# Nanobody variants against a Legionellaceae UPF0250 protein

A surface that mixes hydrocarbon with charged and amide groups poses a chemical problem: a binder must cover the nonpolar parts without stranding polar groups away from water. The site considered here, spanning helix, strand and loop residues of UPF0250 protein NCTC13315_01625 from Legionellaceae, presented such a mixture.

Target sequence: MTDKPLIEFPCDFPIKIIGTYSVTFNQDITAIILKHFPKTDASNISYKQSEHGNYAAITATVYPTCQQELDALYQELTQYPGMKMVL

Starting nanobody: QVQLVESGGALVQPGGSLRLSCAASGFTSSIKSMRWYRQAPGKEREWVAGILSFNGLTSYEDSVEGRFTISRDDARNTVYLQMNSLKPEDTAVYYCAAGHSYVLLLEANYWGQGTQVTVSS

Predicted complex (target, then binder):
């Protein structure tokens, strides 16, 4: 159906996370990422804030070995209060 | 097995609006995400929007954000795509899709037959 190749695990998988800014957002999301993927290089996690300061964005690359590991991370991230998008 | 049936495709003028529907039936308890894709003539199919089943979180491809809205009616197992401010480049066959994953960019597991949207004066 699609021209894109299927994702084969294990792989480096980039994620982008956008949520409502709070003073704890970056710390909490980073902790969730590292809980699910403890070998993630924390120095490569990127943090940005929107022009008006209302939203925060986090970019990270994780190394899942199966879909279930990604689903577990995504499920916890999307339950975080104020989460807007996890890609 | 899940069956997806899209409806609502039509010919509309630039700047117009259209609402697509996708009715899901069958073994839907395992569905974690519902999505819309589109495929223009001669182009690869592209993801447009998605919604997660357990909390309703929505996501959009950049070119449609602010113009398109995905929503759902859990009681009817139906997902909608409200398309506003339509442009000729939105012309495509729109596909509803469903996945067993919350990760919207992973390959969807079930696909509808598609509904044609044409934006032309």
């Amino acid at each position: 159906m699609t021209d894109k190749p299927l994702i084969e695990f294990p792989c480096d998988f980039p994620i982008k996370i956008i949520g409502t800014y709070s003073v704890t957002f970056n710390q909490d999301i980073t902790a969730i990422i590292l809980k699910h993927f403890p070998k993630t290089d924390a120095s490569n996690i990127s943090y940005k804030q929107s022009e008006h300061g209302n939203y925060a964005a986090i970019t990270a690359t994780v190394y899942p070995t199966c879909q279930q590991e990604l689903d577990a991370l995504y499920q916890e991230l999307t339950q975080y209060p104020g989460m807007k998008m996890v890609l | 097995q899940v069956q997806l049936v899209e409806s609502g495709g039509a010919l509309v003028q630039p700047g117009g609006s259209l609402r697509l529907s996708c009715a899901a039936s069958g073994f839907t308890s395992s569905i974690k995400s519902m999505r819309w894709y589109r495929q223009a003539p001669g182009k690869e199919r592209e993801w447009v929007a998605g919604i997660l089943s357990f909390n309703g979180l929505t996501s959009y491809e950049d070119s449609v954000e602010g113009r398109f809205t995905i929503s759902r009616d859990d009681a009817r197992n139906t997902v909608y795509l409200q398309m506003n401010s339509l442009k000729p480049e939105d012309t495509a066959v729109y596909y509803c899709a469903a996945g067993h994953s919350y990760v919207l960019l992973l390959e969807a597991n079930y696909w509808g037959q598609g509904t044609q949207v044409t934006v032309s004066s």

Residues were numbered sequentially along each chain, not by an antibody scheme, and every mutation was in the binder. Initially, K32 in CDR1 formed a salt bridge with target D71, CDR2 lay around target T78, and CDR3 reached target F13, L70 and Y74. All structures and outcomes were computed, and none was measured.

## Step 1: V103K+E107D

Given V103K+E107D, the model expected weaker binding than for the start. In CDR3, V103 had packed against target F13, L70 and Y74, and E107 against target L6. The variant could not be placed reliably. A charge among nonpolar side chains was a plausible cause, although the shorter acid may have contributed.

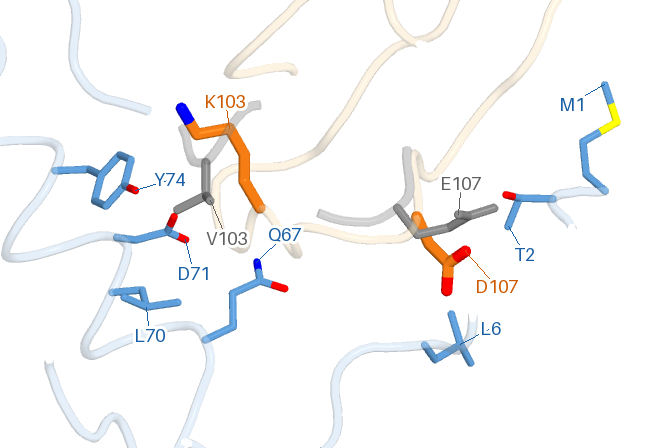
V103K+E107D overlaid on the earlier pose near target L6, L70 and Y74, with old side chains gray, new ones orange and target residues blue. Here and below, any dashes link polar atoms that lie close in one sampled model; some don't hold up in repeat predictions, and the text doesn't count them.

## Step 2: T58R+V103D

T58R+V103D made predicted binding weaker. T58 in CDR2 had only grazed target K84, whereas V103 had occupied the hydrophobic patch around target F13. Again no dependable pose emerged, suggesting that this patch disfavored either charge, though neither was tested alone.

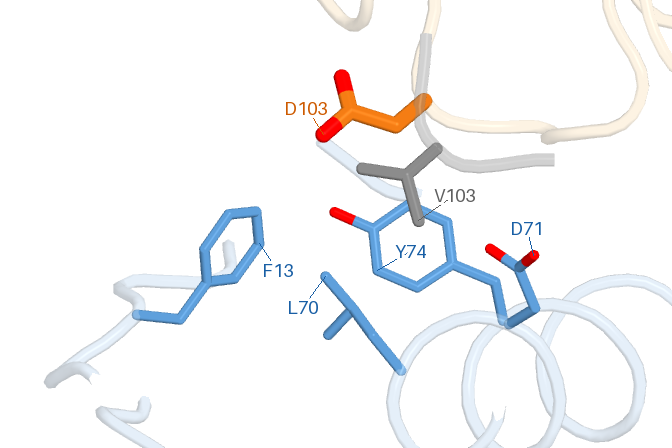
V103D beside target F13, L70, D71 and Y74.

## Step 3: L57D+E107Q

The next variant carried L57D+E107Q. Relative to the running best, still the start, its predicted affinity was lowered. L57 in CDR2 had rested on target T78, M83 and K84, and E107 on target L6. The new arrangement was uncertain, perhaps because aspartate replaced leucine's packing with a charge that is costly to dehydrate.

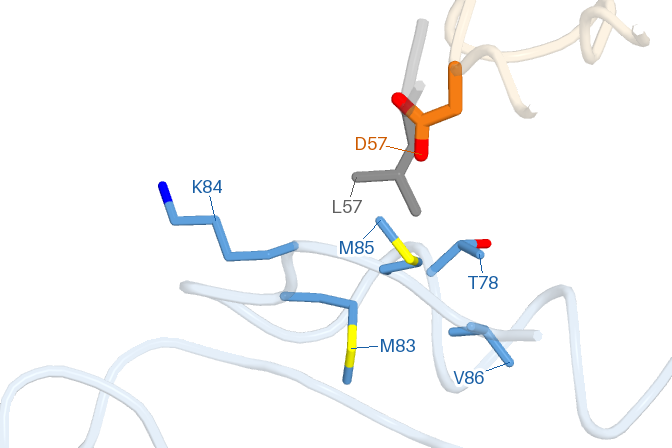
L57D beside target T78, M83 and K84.

## Step 4: L57F+Y102L

Given L57F+Y102L, the model expected improved binding, and this became the running best. F57 kept the leucine's partners and added target M85. In CDR3, L102 retained the backbone hydrogen bond to target D71 and contact with Q75, while gaining packing against D71 and Y74. These gains apparently outweighed the contacts that binder F54 and N55 lost with target T78, and binder L106 with target Q67. Neither mutation could be credited separately.

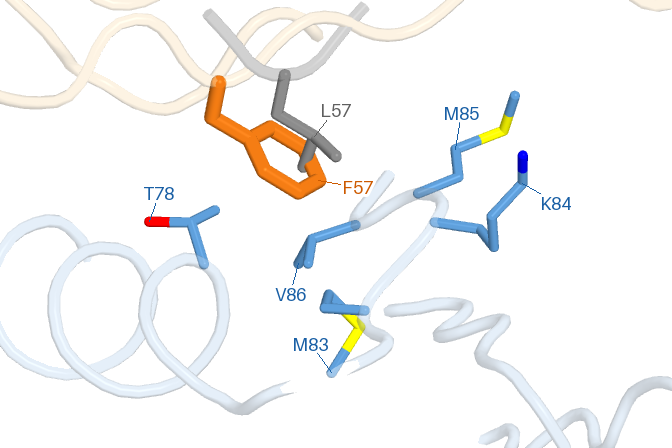
L57F beside target T78 and M83 through V86.

## Step 5: L105W

L105W made modelled binding weaker. The CDR3 leucine had touched target L87. Tryptophan also reached target F13, but binder V103 lost its own contact there, so the large indole may have displaced a more useful interaction.

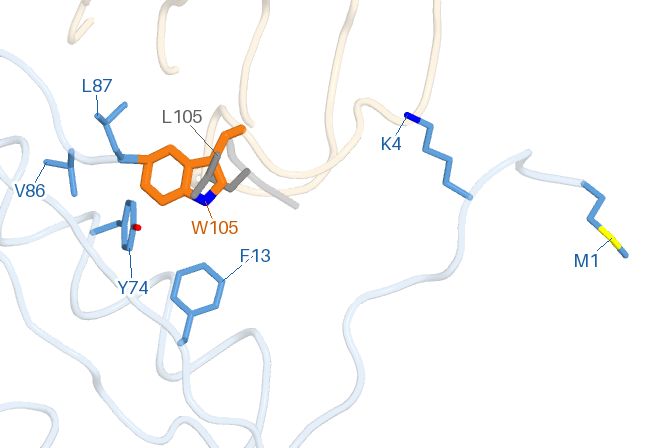
L105W beside target F13, Y74 and L87.

## Step 6: F54N+L105Y

F54N+L105Y was considered next, and it lowered predicted affinity relative to the running best. F54 in CDR2 had covered target Q75 and Q79, whereas asparagine scarcely reached Q75. Y105 exchanged target L87 for F13. Either loss of packing could have explained the decline.

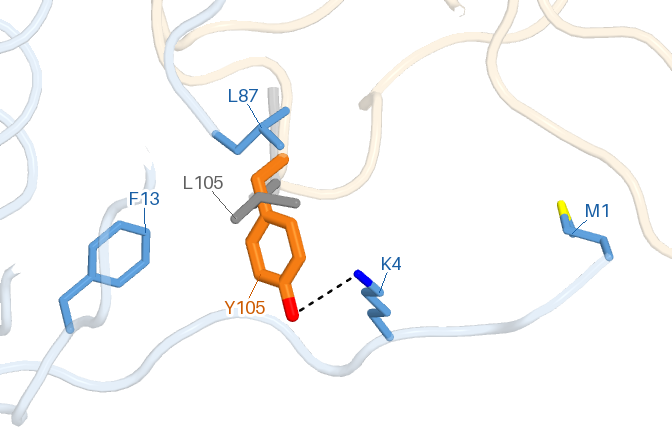
L105Y beside target F13 and L87.

## Step 7: V103A

Given V103A, the model expected stronger binding, and the mutation was carried forward. Alanine kept valine's contacts with target F13, L70 and Y74. Elsewhere, binder F57 reached target V86, binder L104 met target L87, and binder H100 gained a backbone hydrogen bond to target Q67. The smaller side chain probably let the loops settle closer.

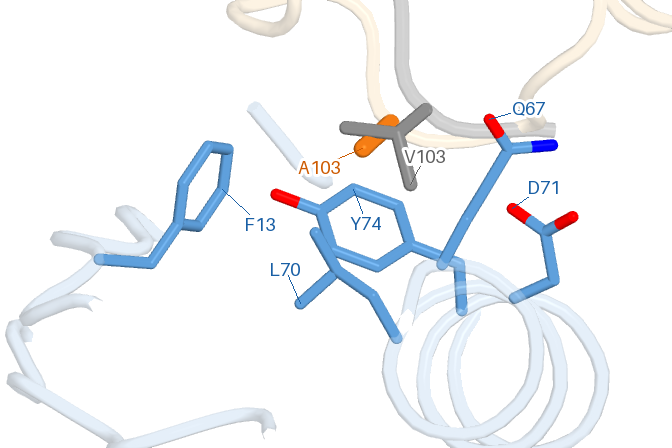
V103A beside target F13, L70 and Y74.

## Step 8: S33N+H100D

S33N+H100D made predicted binding much weaker. Position 33 in CDR1 had no stable target contact before or after, and D100 in CDR3 preserved the backbone bond to target Q67. Binder F57 lost target V86, while framework W47 gained target M85. These modest shifts did not explain so large a decline.

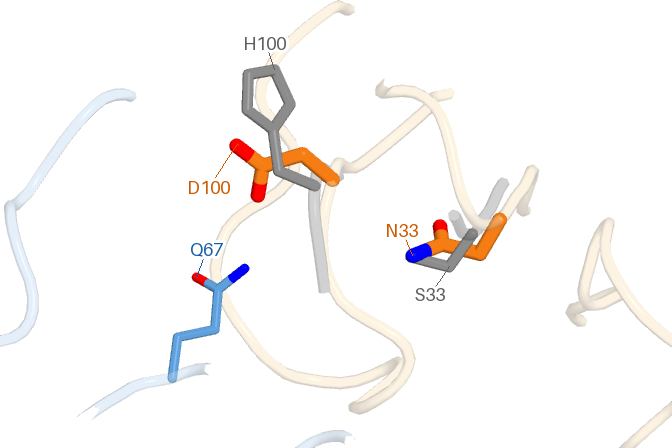
S33N+H100D, shown with target Q67.

## Step 9: L105D

With L105D, computed affinity fell below that of the running best. Aspartate kept the leucine's contacts with target F13 and L87 and added a hydrogen bond to Y74. However, binder F57 and L104 lost target V86 and L87, respectively. The new bond presumably could not repay those losses and the dehydration of a carboxylate.

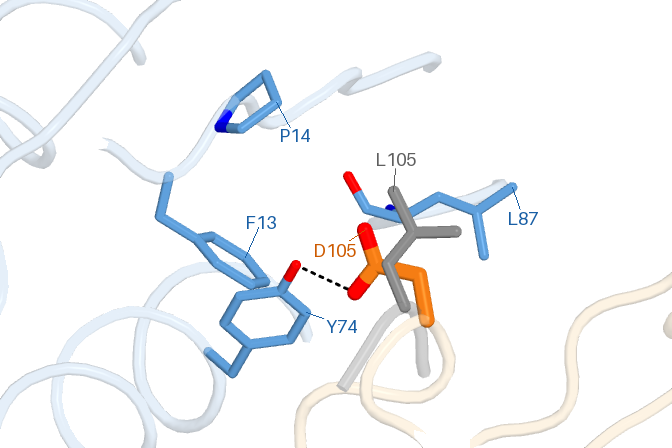
L105D beside target F13, Y74 and L87.

## Step 10: L106W

Given L106W, the model expected greatly diminished binding. This CDR3 leucine had fitted against target I7, F13 and L70, but tryptophan lost L70. Binder H100 lost its bond to target Q67, binder S101 traded packing there for a hydrogen bond, and binder F57 left target V86. The indole seemed too bulky to preserve the loop's seating.

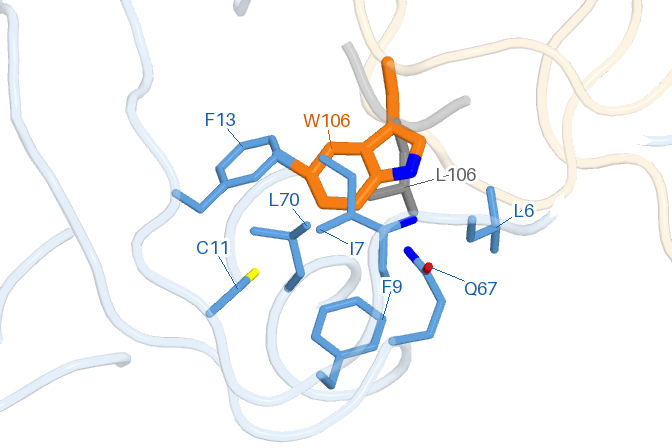
L106W beside target I7, F13, Q67 and L70.

## Step 11: F57L+L102Y

F57L+L102Y, restoring both starting residues, made modelled binding far weaker. Y102 matched the contacts of L102, but L57 held only target T78, giving up M83 through V86. This suggested that the phenyl ring mattered, although the paired mutation prevented a firm assignment.

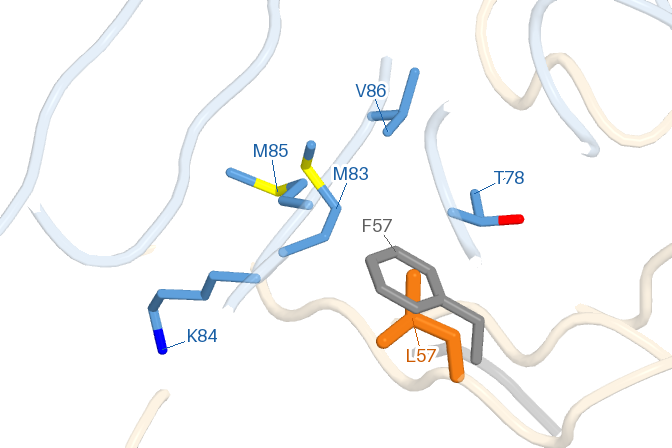
F57L beside target T78 and M83 through V86.

## Step 12: T58E+S101N

Next came T58E+S101N, which sharply lowered predicted affinity relative to the running best. Position 58 still only brushed target K84. S101 in CDR3 had packed against target Q67 and hydrogen-bonded to D71, whereas asparagine lost that bond and hardly met Q67. Binder H100 and F57 also lost their links to target Q67 and V86, respectively. A compact hydroxyl appeared to suit this space better than an amide.

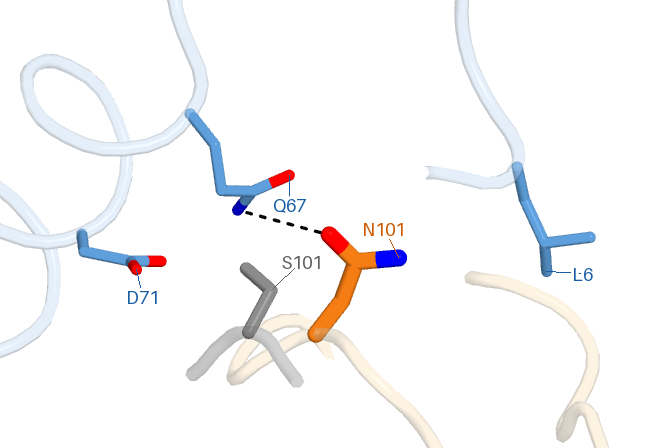
S101N beside target L6, Q67 and D71.

## Step 13: L102Y+L106G

Given L102Y+L106G, the model expected much poorer binding. L102 had lain along target D71, Y74 and Q75, and L106 against target I7, F13 and L70, but the variant had no reliable placement. Because earlier complexes had accommodated Y102, the likelier cause was glycine, which removes packing and loosens the backbone.

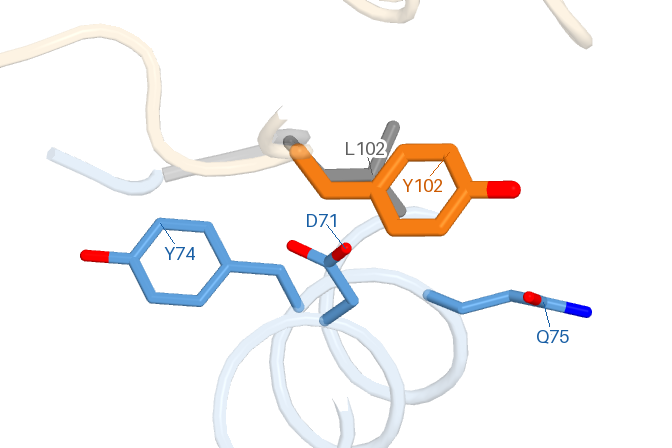
L102Y overlaid on the earlier pose near target D71, Y74 and Q75.

## Step 14: L104Y+L106V

L104Y+L106V made predicted binding stronger, and both CDR3 mutations entered the running best. Tyrosine kept the leucine's contact with target L87, while valine retained target F13 but relinquished I7 and L70. The contacts did not account for the gain, and neither mutation was tested alone.

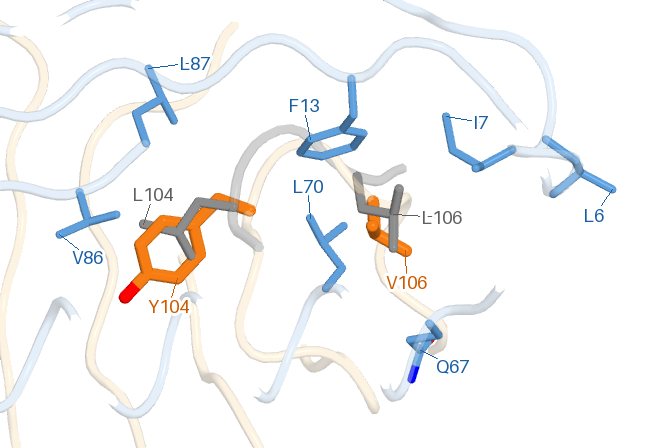
L104Y+L106V beside target I7, F13, L70 and L87.

## Step 15: L102N+E107D

For L102N+E107D, computed affinity lay far below that of the running best. N102 added a hydrogen bond to the backbone of target D71 but lost Q75. The shorter D107 no longer held target L6, and binder A103 lost target L70. Extra hydrogen bonding apparently could not replace this packing.

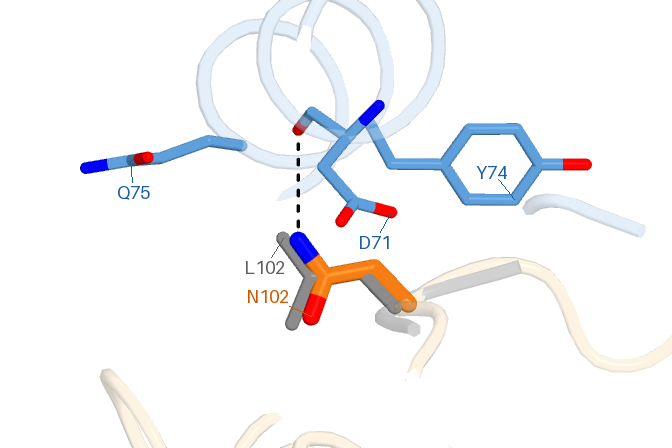
L102N beside target D71, Y74 and Q75.

## Step 16: V106Q+E107Q

Given V106Q+E107Q, the model expected severely diminished binding. Q107 still touched target L6, while Q106 kept target F13, added I7 and hydrogen-bonded to Q67. However, binder H100 lost its bond to target Q67, and binder F57 and S59 lost their hold on target V86. Accommodating the longer polar residue at 106 may have shifted both loops.

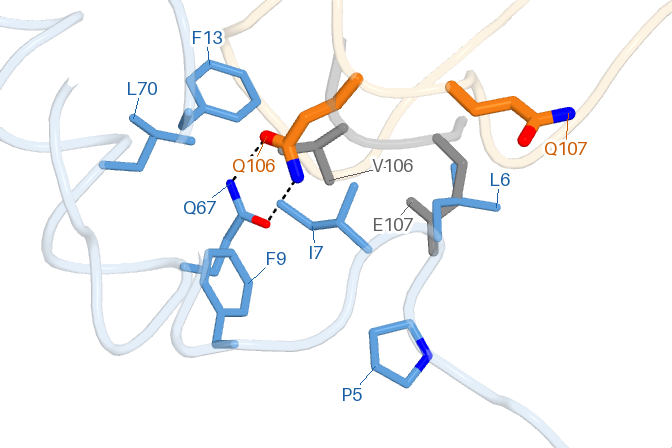
V106Q+E107Q beside target L6, I7, F13 and Q67.

## Step 17: S59D

S59D made predicted binding far weaker. This CDR2 serine had packed against target M85 and hydrogen-bonded to the backbone of V86, and no trustworthy pose remained after its replacement. Aspartate is larger, charged and unable to donate a side-chain hydrogen bond, so it probably fitted this strand poorly.

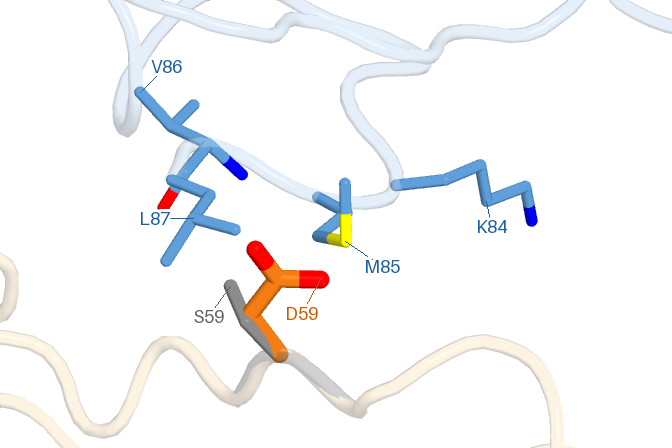
S59D overlaid on the earlier pose near target K84, M85, V86 and L87.

## The resulting design and the target's preferences

The best design overall came from step 14. It carried L57F+Y102L+V103A+L104Y+L106V, had a confidently modelled interface, and was predicted to bind far better than the start.

Final sequence: QVQLVESGGALVQPGGSLRLSCAASGFTSSIKSMRWYRQAPGKEREWVAGILSFNGFTSYEDSVEGRFTISRDDARNTVYLQMNSLKPEDTAVYYCAAGHSLAYLVEANYWGQGTQVTVSS

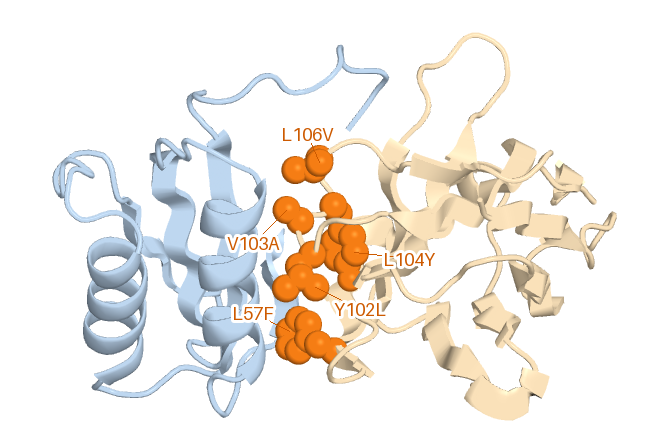
The whole final complex, with the target pale blue, the binder pale orange and side chains differing from the start as orange spheres.

The predictions favored nonpolar side chains of closely matched size. In CDR3, these were leucine at 102 against the target helix, alanine at 103 against target F13, L70 and Y74, leucine at 105, and valine at 106 paired with tyrosine at 104. In CDR2, the preferred designs placed phenylalanine at 54 over target Q75 and Q79, and at 57 across target T78 and M83 through V86.

Around this packing, the predictions favored small hydroxyls at binder positions 59 and 101, bonded to target V86 and D71. The best design also kept binder E107 against target L6, with salt bridges from binder K32 and D62 to target D71 and K16, which no mutation probed. The model disfavored variants with charges at 57, 59, 103 or 105, large aromatics at 105 or 106, or glycine or glutamine at 106, although several of these were seen only in pairs. It also disfavored variants that gained a hydrogen bond while disturbing neighboring contacts.